An arginine on one of the target's helices is the landmark of this site, hydrogen bonding to the binder's backbone where a binder helix gives way to a loop. The target is a bacterial DUF4276 family protein, and the design is a 64-residue minibinder with one strand and three helices.

Target sequence: MPFLEKCFPQCVFKRKTPARQKPGPKANQPNRGSTSGYGRTGDSLIAQINRELAIALRNEPESCQLILVIDDLDCRNYQSQKQKFLAAINLIPNCATITKFVAFAAPELEAWIIADWDNSIAKYTDFRRRHEQMRWWLSQQCHVPFDAPESFSTYDPSRDSCEEKLSDLLILSTTRIDDSNIEQPPFSKKNHTPELLKMLNPEVIQKKCLIFREFYNYMRYFFR

Starting binder: QPKVIPIFLNGDGGLSESDELSEIILFLTKEERKELQKIKTIKEAKAFFRRARPEFRRRRRRAR

In silico complex, binder last:
């Protein structure tokens, strides 16, 4: 959310698909349900859209100028996945006349962090001592294209996702350094991605990330 | 006038397998961490974590 507000300061974003709070015992079962079904997020997102959009339109029918969906592409075909979301939204009553845009982070949101490494990982306290070795390993050993990170990985039809997940490699890159100091944590999507996104410059990202550029330009044009 | 946009983000609220990977690394023993540091390839790293994940989950169950 803060990153989107930085990119589009003329907009107020209201998140309609909040992360479902898992009703669990405090502290005594911290890992319960924490490893559930990551690979089905796209289908779960469509189900959430169907439920929450109907509620939002019923409550505030004239305040919705744009339905914005943001999801990881996960190496899926861009046009097919885009049509899947649009078709699902168009089946919802009263949504046909509302403008829609499906924005993908390709392959994952962390591709934007890779694209603007110098403003994010390279400066962040947890990584700034390790960032050069992390980048070397990612680029040379994992073949992550830092100048065009949206092209990273190959679709695996057996998993309906990337063969190699960019976020997993980023996590592993923090282990490639001979560092016995436990005070330097591994990269964590939960703990680090939100903070690193706040540091990104969208002008840097849009020069390297064509799918992001399409979204960035669309939003700027739509709200000019 | 500010424009209010309803937004639908991917956010299931649960920890992913990637988040579990970060947790496994955080709680490795010194010996396990030294073993991981010797691993050079992605394939070997995946094999290491395939072995480490059940042990990590067992340790988490005992710790509560």
């Amino acid at each position: 959310m803060p990153f989107l507000e930085k990119c589009f300061p003329q907009c107020v974003f209201k998140r309609k698909t909040p992360a479902r709070q898992k009703p669990g015992p405090k502290a005594n079962q911290p890992n319960r349900g924490s490893t559930s079904g990551y690979g089905r997020t796209g289908d779960s997102l469509i189900a959430q859209i169907n439920r929450e959009l109907a509620i939002a339109l019923r409550n505030e029918p004239e305040s919705c100028q744009l339905i914005l969906v943001i999801d990881d592409l996960d190496c899926r075909n861009y046009q097919s996945q885009k049509q899947k979301f649009l078709a699902a939204i168009n089946l919802i009553p009263n949504c046909a006349t509302i403008t829609k845009f499906v924005a993908f982070a390709a392959p994952e949101l962390e591709a934007w962090i890779i694209a603007d490494w110098d403003n994010s990982i390279a400066k962040y306290t947890d990584f700034r001592r390790r960032h050069e070795q992390m980048r070397w390993w990612l680029s040379q050993q994992c073949h992550v294209p830092f100048d065009a990170p949206e092209s990273f990985s190959t679709y695996d039809p057996s998993r309906d996702s990337c063969e190699e997940k960019l976020s997993d490699l980023l996590i592993l890159s923090t282990t490639r350094i001979d560092d016995s100091n436990i005070e330097q944590p591994p990269f964590s999507k939960k703990n680090h991605t939100p903070e690193l996104l706040k540091m990104l410059n969208p002008e840097v990202i849009q020069k390297k990330c064509l799918i992001f550029r399409e979204f960035y330009n669309y939003m700027r044009y739509f709200f000019r | 006038q500010p424009k209010v946009i309803p937004i639908f983000l991917n956010g299931d609220g649960g920890l992913s397998e990637s988040d579990e990977l970060s947790e496994i690394i955080l709680f490795l023993t010194k010996e396990e961490r030294k073993e991981l540091q010797k691993i050079k390839t992605i394939k070997e790293a995946k094999a290491f974590f395939r072995r480490a994940r059940p042990e990590f989950r067992r340790r988490r169950r005992r710790a509560r």

At the start, the binder's strand pairs with target strands on either side, around K14 and L68, while its helices gather around the target helix bearing L172 and that arginine, R176. Every structure and outcome here comes from computed prediction, with nothing measured in a lab. Each round alters the best design so far, called the parent.

In round 1, S22H+I25R is predicted to be unfavorable for binding. In the parent's first helix, S22 hydrogen bonds to the backbone of target F187, and I25 rests against target T175 and P186. The variant cannot be placed reliably, so it is only an inference that bulkier, polar side chains fit poorly here. The parent stays.

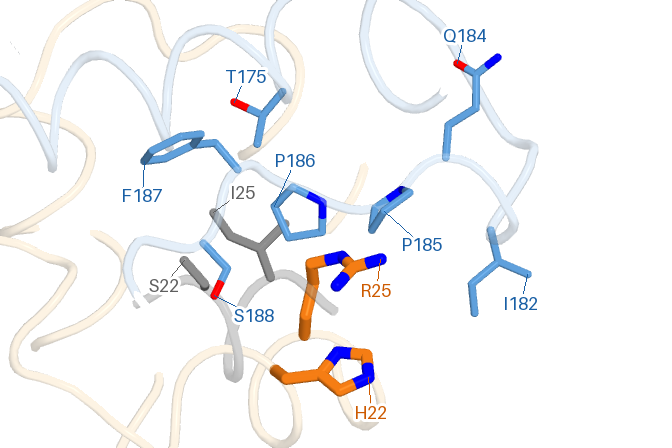
S22H+I25R is laid onto the parent's pose near target T175, P186 and F187, with old side chains gray, new ones orange and target residues blue. Each close-up shows one of several predicted models, with close polar atoms joined by dashes; the description keeps to bonds found in a majority of the models.

Round 2 compares V4E+Q37R with the parent, and the computed outcome is flat. Strand position 4 trades target K14 for V12 and brings a negative charge near target E60. In the second helix, position 37 gives up its backbone bond to target R176 and lies against D178. Neither change is kept.

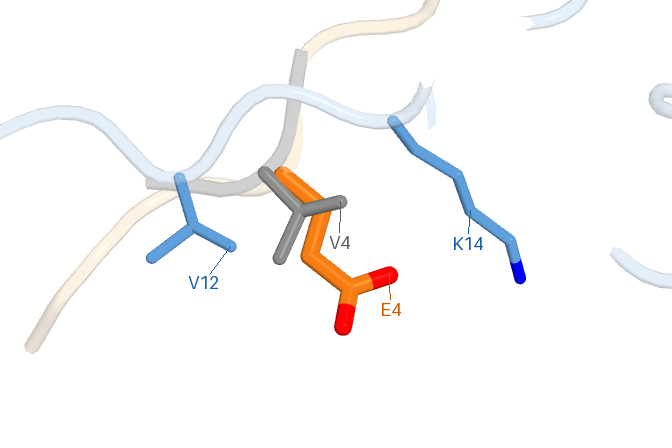
V4E is shown with target V12 and K14.

In round 3's L9Y+I42F variant, predicted recognition of the target matches the parent's. Loop residue 9 still touches target R15 and I70 but loses its backbone bond to T17. In the third helix, F42 keeps target L169 and exchanges C142 for E164 and L172, while binder K46 loses its salt bridge to target E164. The parent stands.

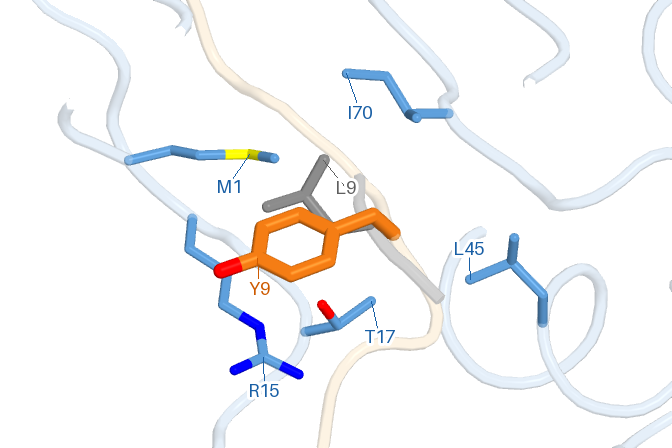
L9Y is shown with target R15, T17 and I70.

With A45M+R64Q, in round 4, the binder is expected to rank far above the parent. In the third helix, A45 touches only target L172, whereas M45 also reaches W137 and R176. Terminal residue 64 goes from grazing the target to having no lasting contact. Flexible, nonpolar methionine plausibly fills space beside the tryptophan ring, though neither change is tested alone. Both carry forward.

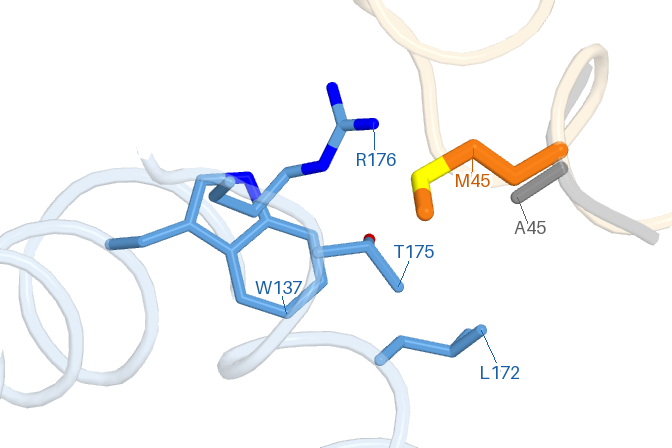
A45M is shown with target W137, L172, T175 and R176.

Carrying Q37G+F49S, the modelled complex of round 5 appears far less stable than the parent's. Binder Q37 bonds to the backbone of target T175 and touches D179; glycine instead makes a backbone bond to R176. In the third helix, serine loses the contact of F49 with target L172. Lost nonpolar cover or a glycine-weakened helix could be responsible, and both changes are dropped.

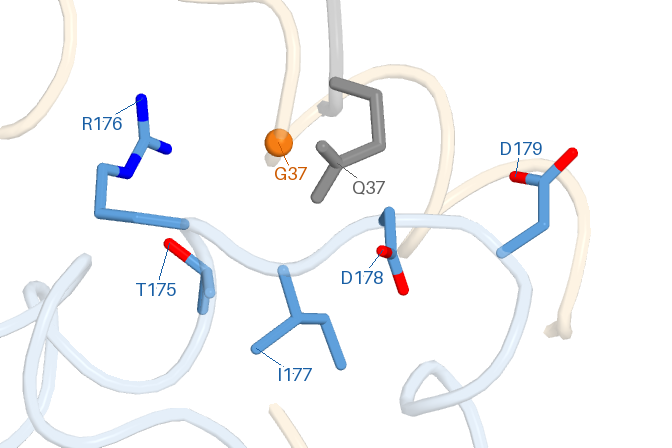
Q37G is shown with target T175 through D179.

In round 6, L9I+G13R is predicted to be neutral for binding. Isoleucine keeps target R15 and I70 but loses the bond to T17. Loop residue 13, formerly just brushing target R20, now forms salt bridges with D72 and E110 but approaches the positive K189. Repulsion and the cost of burying charge may cancel the gain. The parent stays.

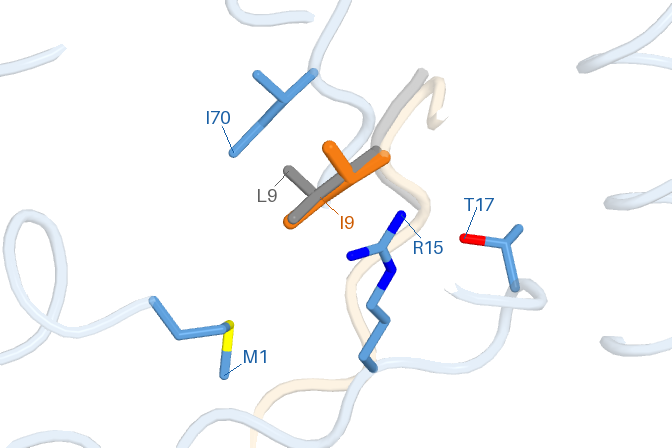
L9I is shown with target R15, T17 and I70.

Round 7 sets P6Q+F8N against the parent, and the computed outcome is positive for binding. The pose shifts as the strand slips by one residue. P6 lay against target K16 and C64; Q6 meets L4, F13, R15 and I70 and pairs with the backbone of K14 and K16. N8 gives up the phenylalanine's hydrophobic contacts and bonds to the backbone of target K16, leaving binder I7 to cover target I49 and L53.

Binder V4 now sits among target F13, L66 and F223, and binder K3 gains a salt bridge to target E60. Proline lacks a backbone NH, so replacing it may help a strand that pairs along both edges, although the two changes cannot be separated. Both carry forward.

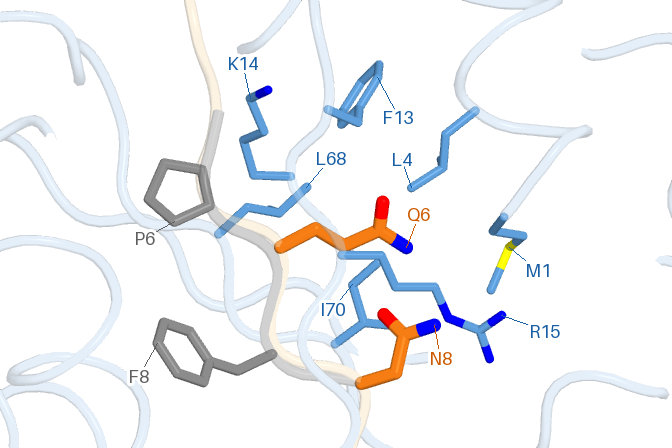
P6Q+F8N is shown with target L4, F13, K14, R15 and I70.

In round 8's R33Y+L36M variant, predicted recognition is far poorer than in the parent. In the second helix, L36 touches target T175 and bonds through its backbone to R176, while R33 has no regular partner on the target. The variant yields no trustworthy pose, so contacts cannot assign the blame. It is discarded.

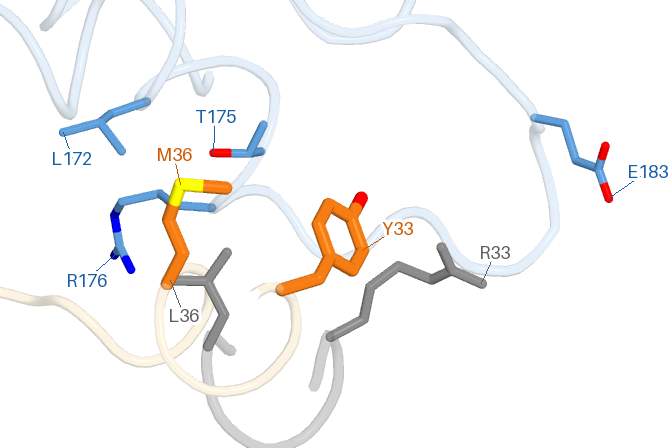
R33Y+L36M is shown with target L172, T175, R176 and E183.

With V4E+Q37R, tried again in round 9, the binder is expected to rank below the parent. Glutamate leaves the valine's hydrophobic pocket for a salt bridge with target K14, close to the like-charged E60, and the strand seems to slip back. R37 bonds to the backbone of target I177 instead of T175. The pair was neutral in round 2, perhaps because position 4 was not yet in the pocket. The parent stays.

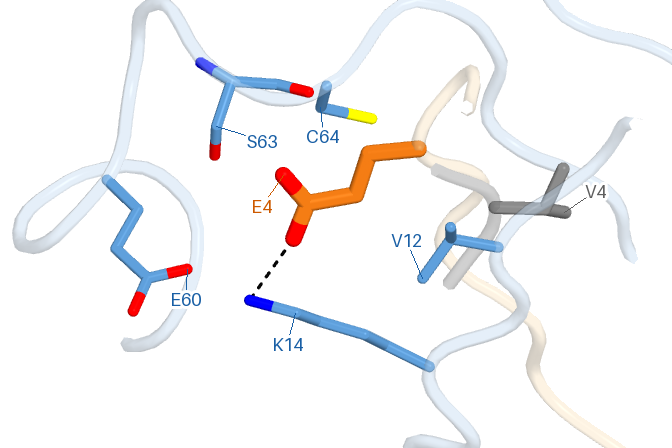
V4E is shown with target K14, E60 and S63, the old binder laid onto the new pose.

Carrying I5D+D12Y, the modelled complex of round 10 appears about as stable as the parent's. D5 swaps target L57 for K16 but preserves backbone pairing with L66 and L68, which may matter more here than the side chain. Loop residue 12 loses only a faint touch on target T17. Neither change is kept.

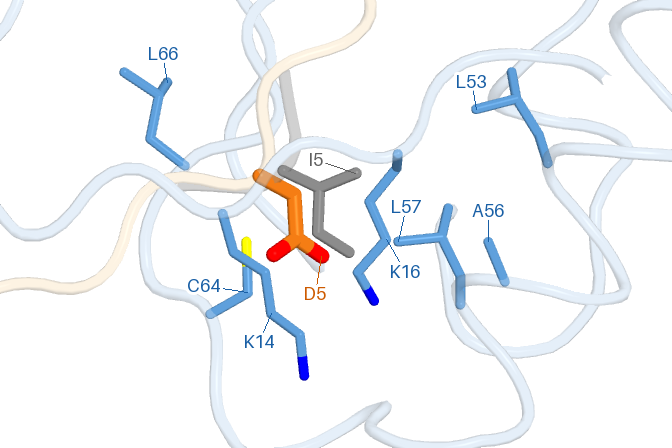
I5D is shown with target K16, L57, C64 and L66.

In round 11, L26V+R33M is predicted to be strongly unfavorable for binding. In the first helix, the shorter valine loses the leucine's contact with target P186. Position 33 has no consistent target contact before or after, yet R33 was also replaced in round 8, so it may support the binder's own fold. The cause is unresolved, and the parent stands.

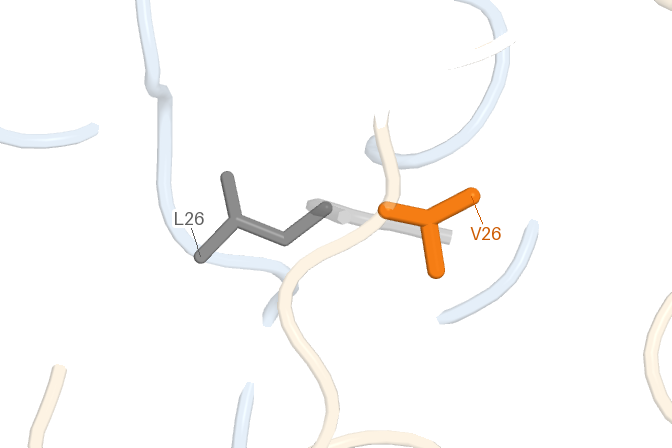
L26V is shown with the old binder laid onto the new pose and no target residue near enough to draw.

Round 12 compares N8T+L15M with the parent, and the computed outcome is flat. T8 pairs with target K16 as asparagine does, through backbone atoms common to both. Loop residue 15 finds no lasting partner in either form. The parent stays.

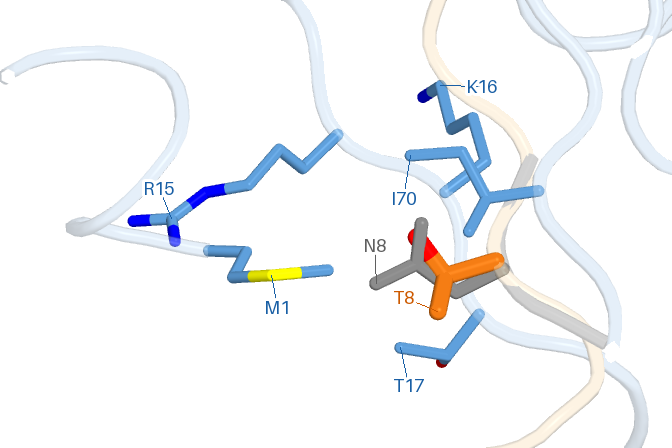
N8T is shown with target R15, K16 and T17.

In round 13's Q1M+L15M variant, predicted recognition is about equal to the parent's. The binder's first residue adds target Q10 and C11 to its contact with V12, while binder K3 loses its salt bridge and M15 stays unengaged. Extra contact at a presumably mobile chain end seems worth little, and neither change is kept.

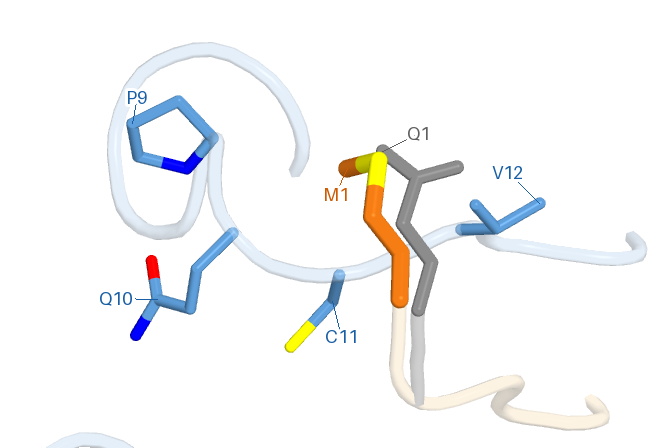
Q1M is shown with target Q10, C11 and V12.

With I7L+I39L, in round 14, the binder is expected to rank alongside the parent. L7 still covers target I49 and L53 and pairs with L68 and I70, trading P18 for K16 and V69. Loop residue 39 keeps its backbone bond to target R176. These conservative swaps preserve each position's main role, and the parent stays.

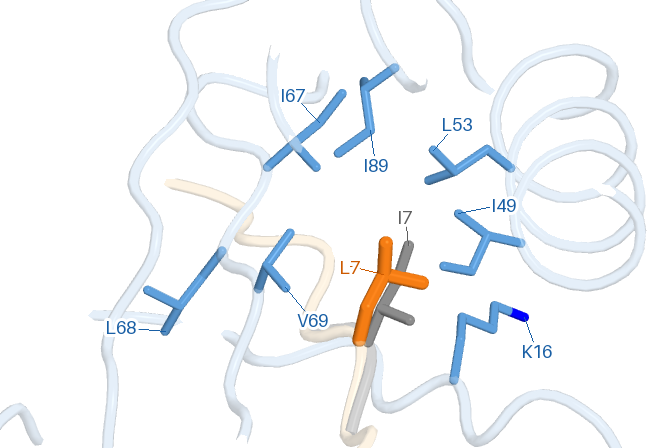
I7L is shown with target K16, I49, L53 and V69.

Carrying P2I+I39L, the modelled complex of round 15 appears as stable as the parent's. I2 keeps target V12 and F223 and, having the NH that proline lacks, adds a backbone bond to Q10. L39 again holds target R176. The longer pairing brings no evident gain and is not adopted.

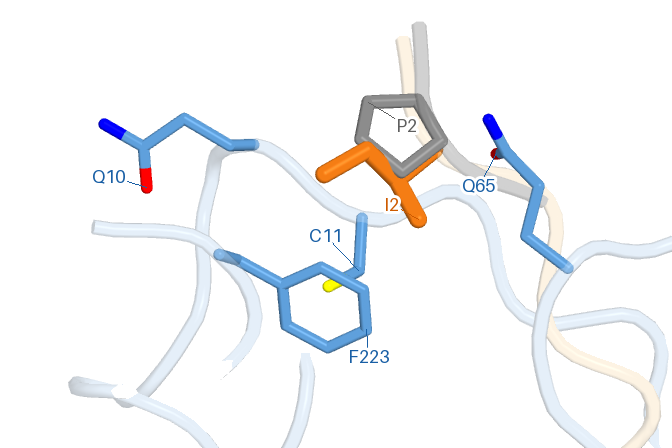
P2I is shown with target Q10, C11, Q65 and F223.

In round 16, Q1Y+M45Y is predicted to be unfavorable for binding. Y1 touches target V12 as glutamine does. Y45 retains target W137, L172 and R176 and adds a hydrogen bond to R176, while binder S18 loses target K189. The contacts do not clearly explain the drop; a rigid ring may fit less comfortably than methionine. The parent stands.

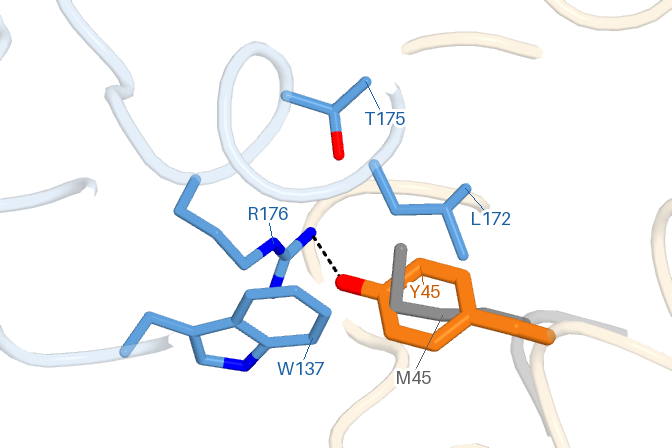
M45Y is shown with target W137, L172 and R176.

Round 17 sets I42Y+K46I against the parent, and the computed outcome is negative for binding. Y42 leaves target W137 and C142 to hydrogen bond with D168 and the backbone of K165. I46 forfeits the salt bridge to target E164, and binder M45 loses target R176. That bridge also vanished in round 3 without a net cost, so disturbed packing near the tryptophan may matter more. Both changes are dropped.

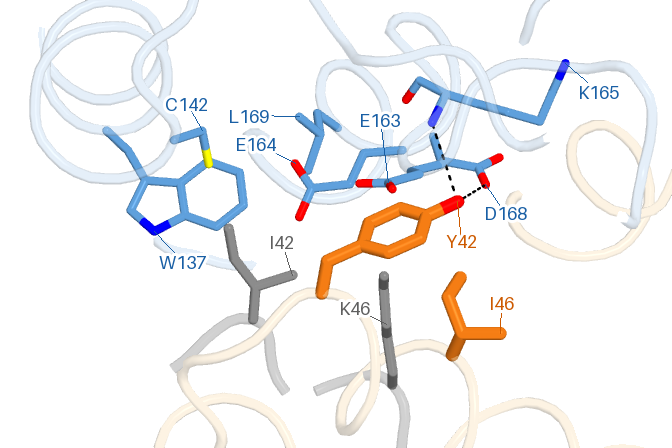
I42Y+K46I is shown with target W137, C142, E164, D168 and L169.

In round 18's P2H+L26F variant, predicted recognition is level with the parent's. H2 keeps target V12 and F223 and adds hydrogen bonds to Q10 and Q65. F26 reaches target P186 as leucine does and valine did not, suggesting that length matters there. The parent stays.

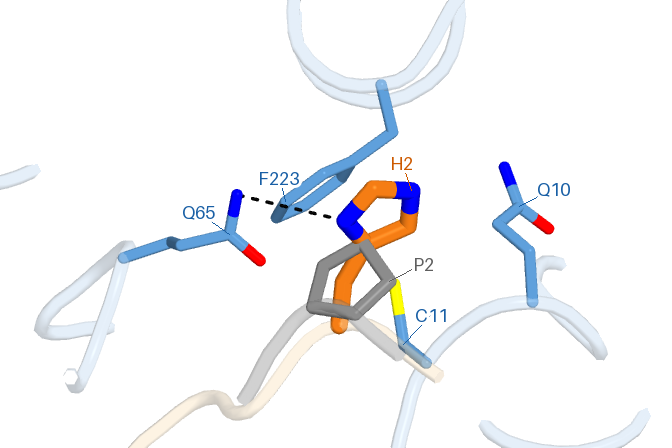
P2H is shown with target Q10, C11, Q65 and F223.

The best design overall comes from round 7 and carries P6Q+F8N+A45M+R64Q. It is predicted to bind far better than the start, with a confidently modelled interface.

Final binder: QPKVIQINLNGDGGLSESDELSEIILFLTKEERKELQKIKTIKEMKAFFRRARPEFRRRRRRAQ

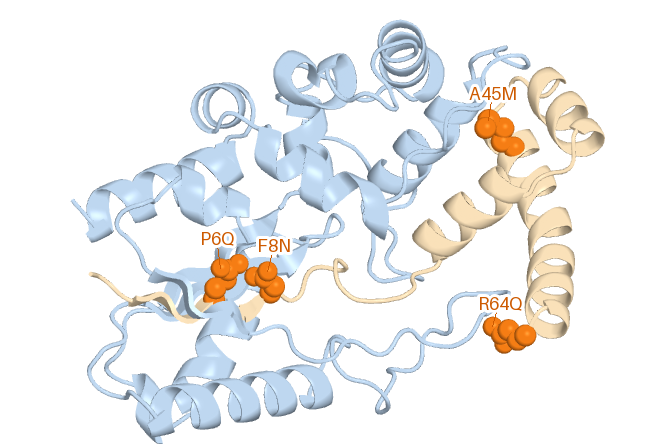
The final complex is shown with the target pale blue, the binder pale orange and the side chains of P6Q+F8N+A45M+R64Q as orange spheres.

For this target, the predictions favor a binder strand paired along both edges, with glutamine at 6 and a small polar residue at 8 in place of proline and phenylalanine. In that register, V4 fills the pocket by target F13 and L66, and isoleucine or leucine at 7 covers target I49 and L53. Binder positions 2 and 5 are more permissive.

On the helical side, they favor a flexible nonpolar residue at 45, with I42 and F49 completing the cover over target W137 and L172. The best design also keeps S22, I25 and a long hydrophobic residue at 26 against the target loop around P186, and backbone bonds from 36 and 39 to target R176.

The changes to avoid, each seen only as part of a pair, are a charge in the pocket at 4, bulky polar residues at 22 and 25, tyrosine at 42 or 45, smaller side chains at 26, 37 or 49, and replacement of R33, L36 or K46. Added hydrogen bonds and salt bridges do not reliably improve predicted binding, so backbone pairing and close nonpolar packing come first.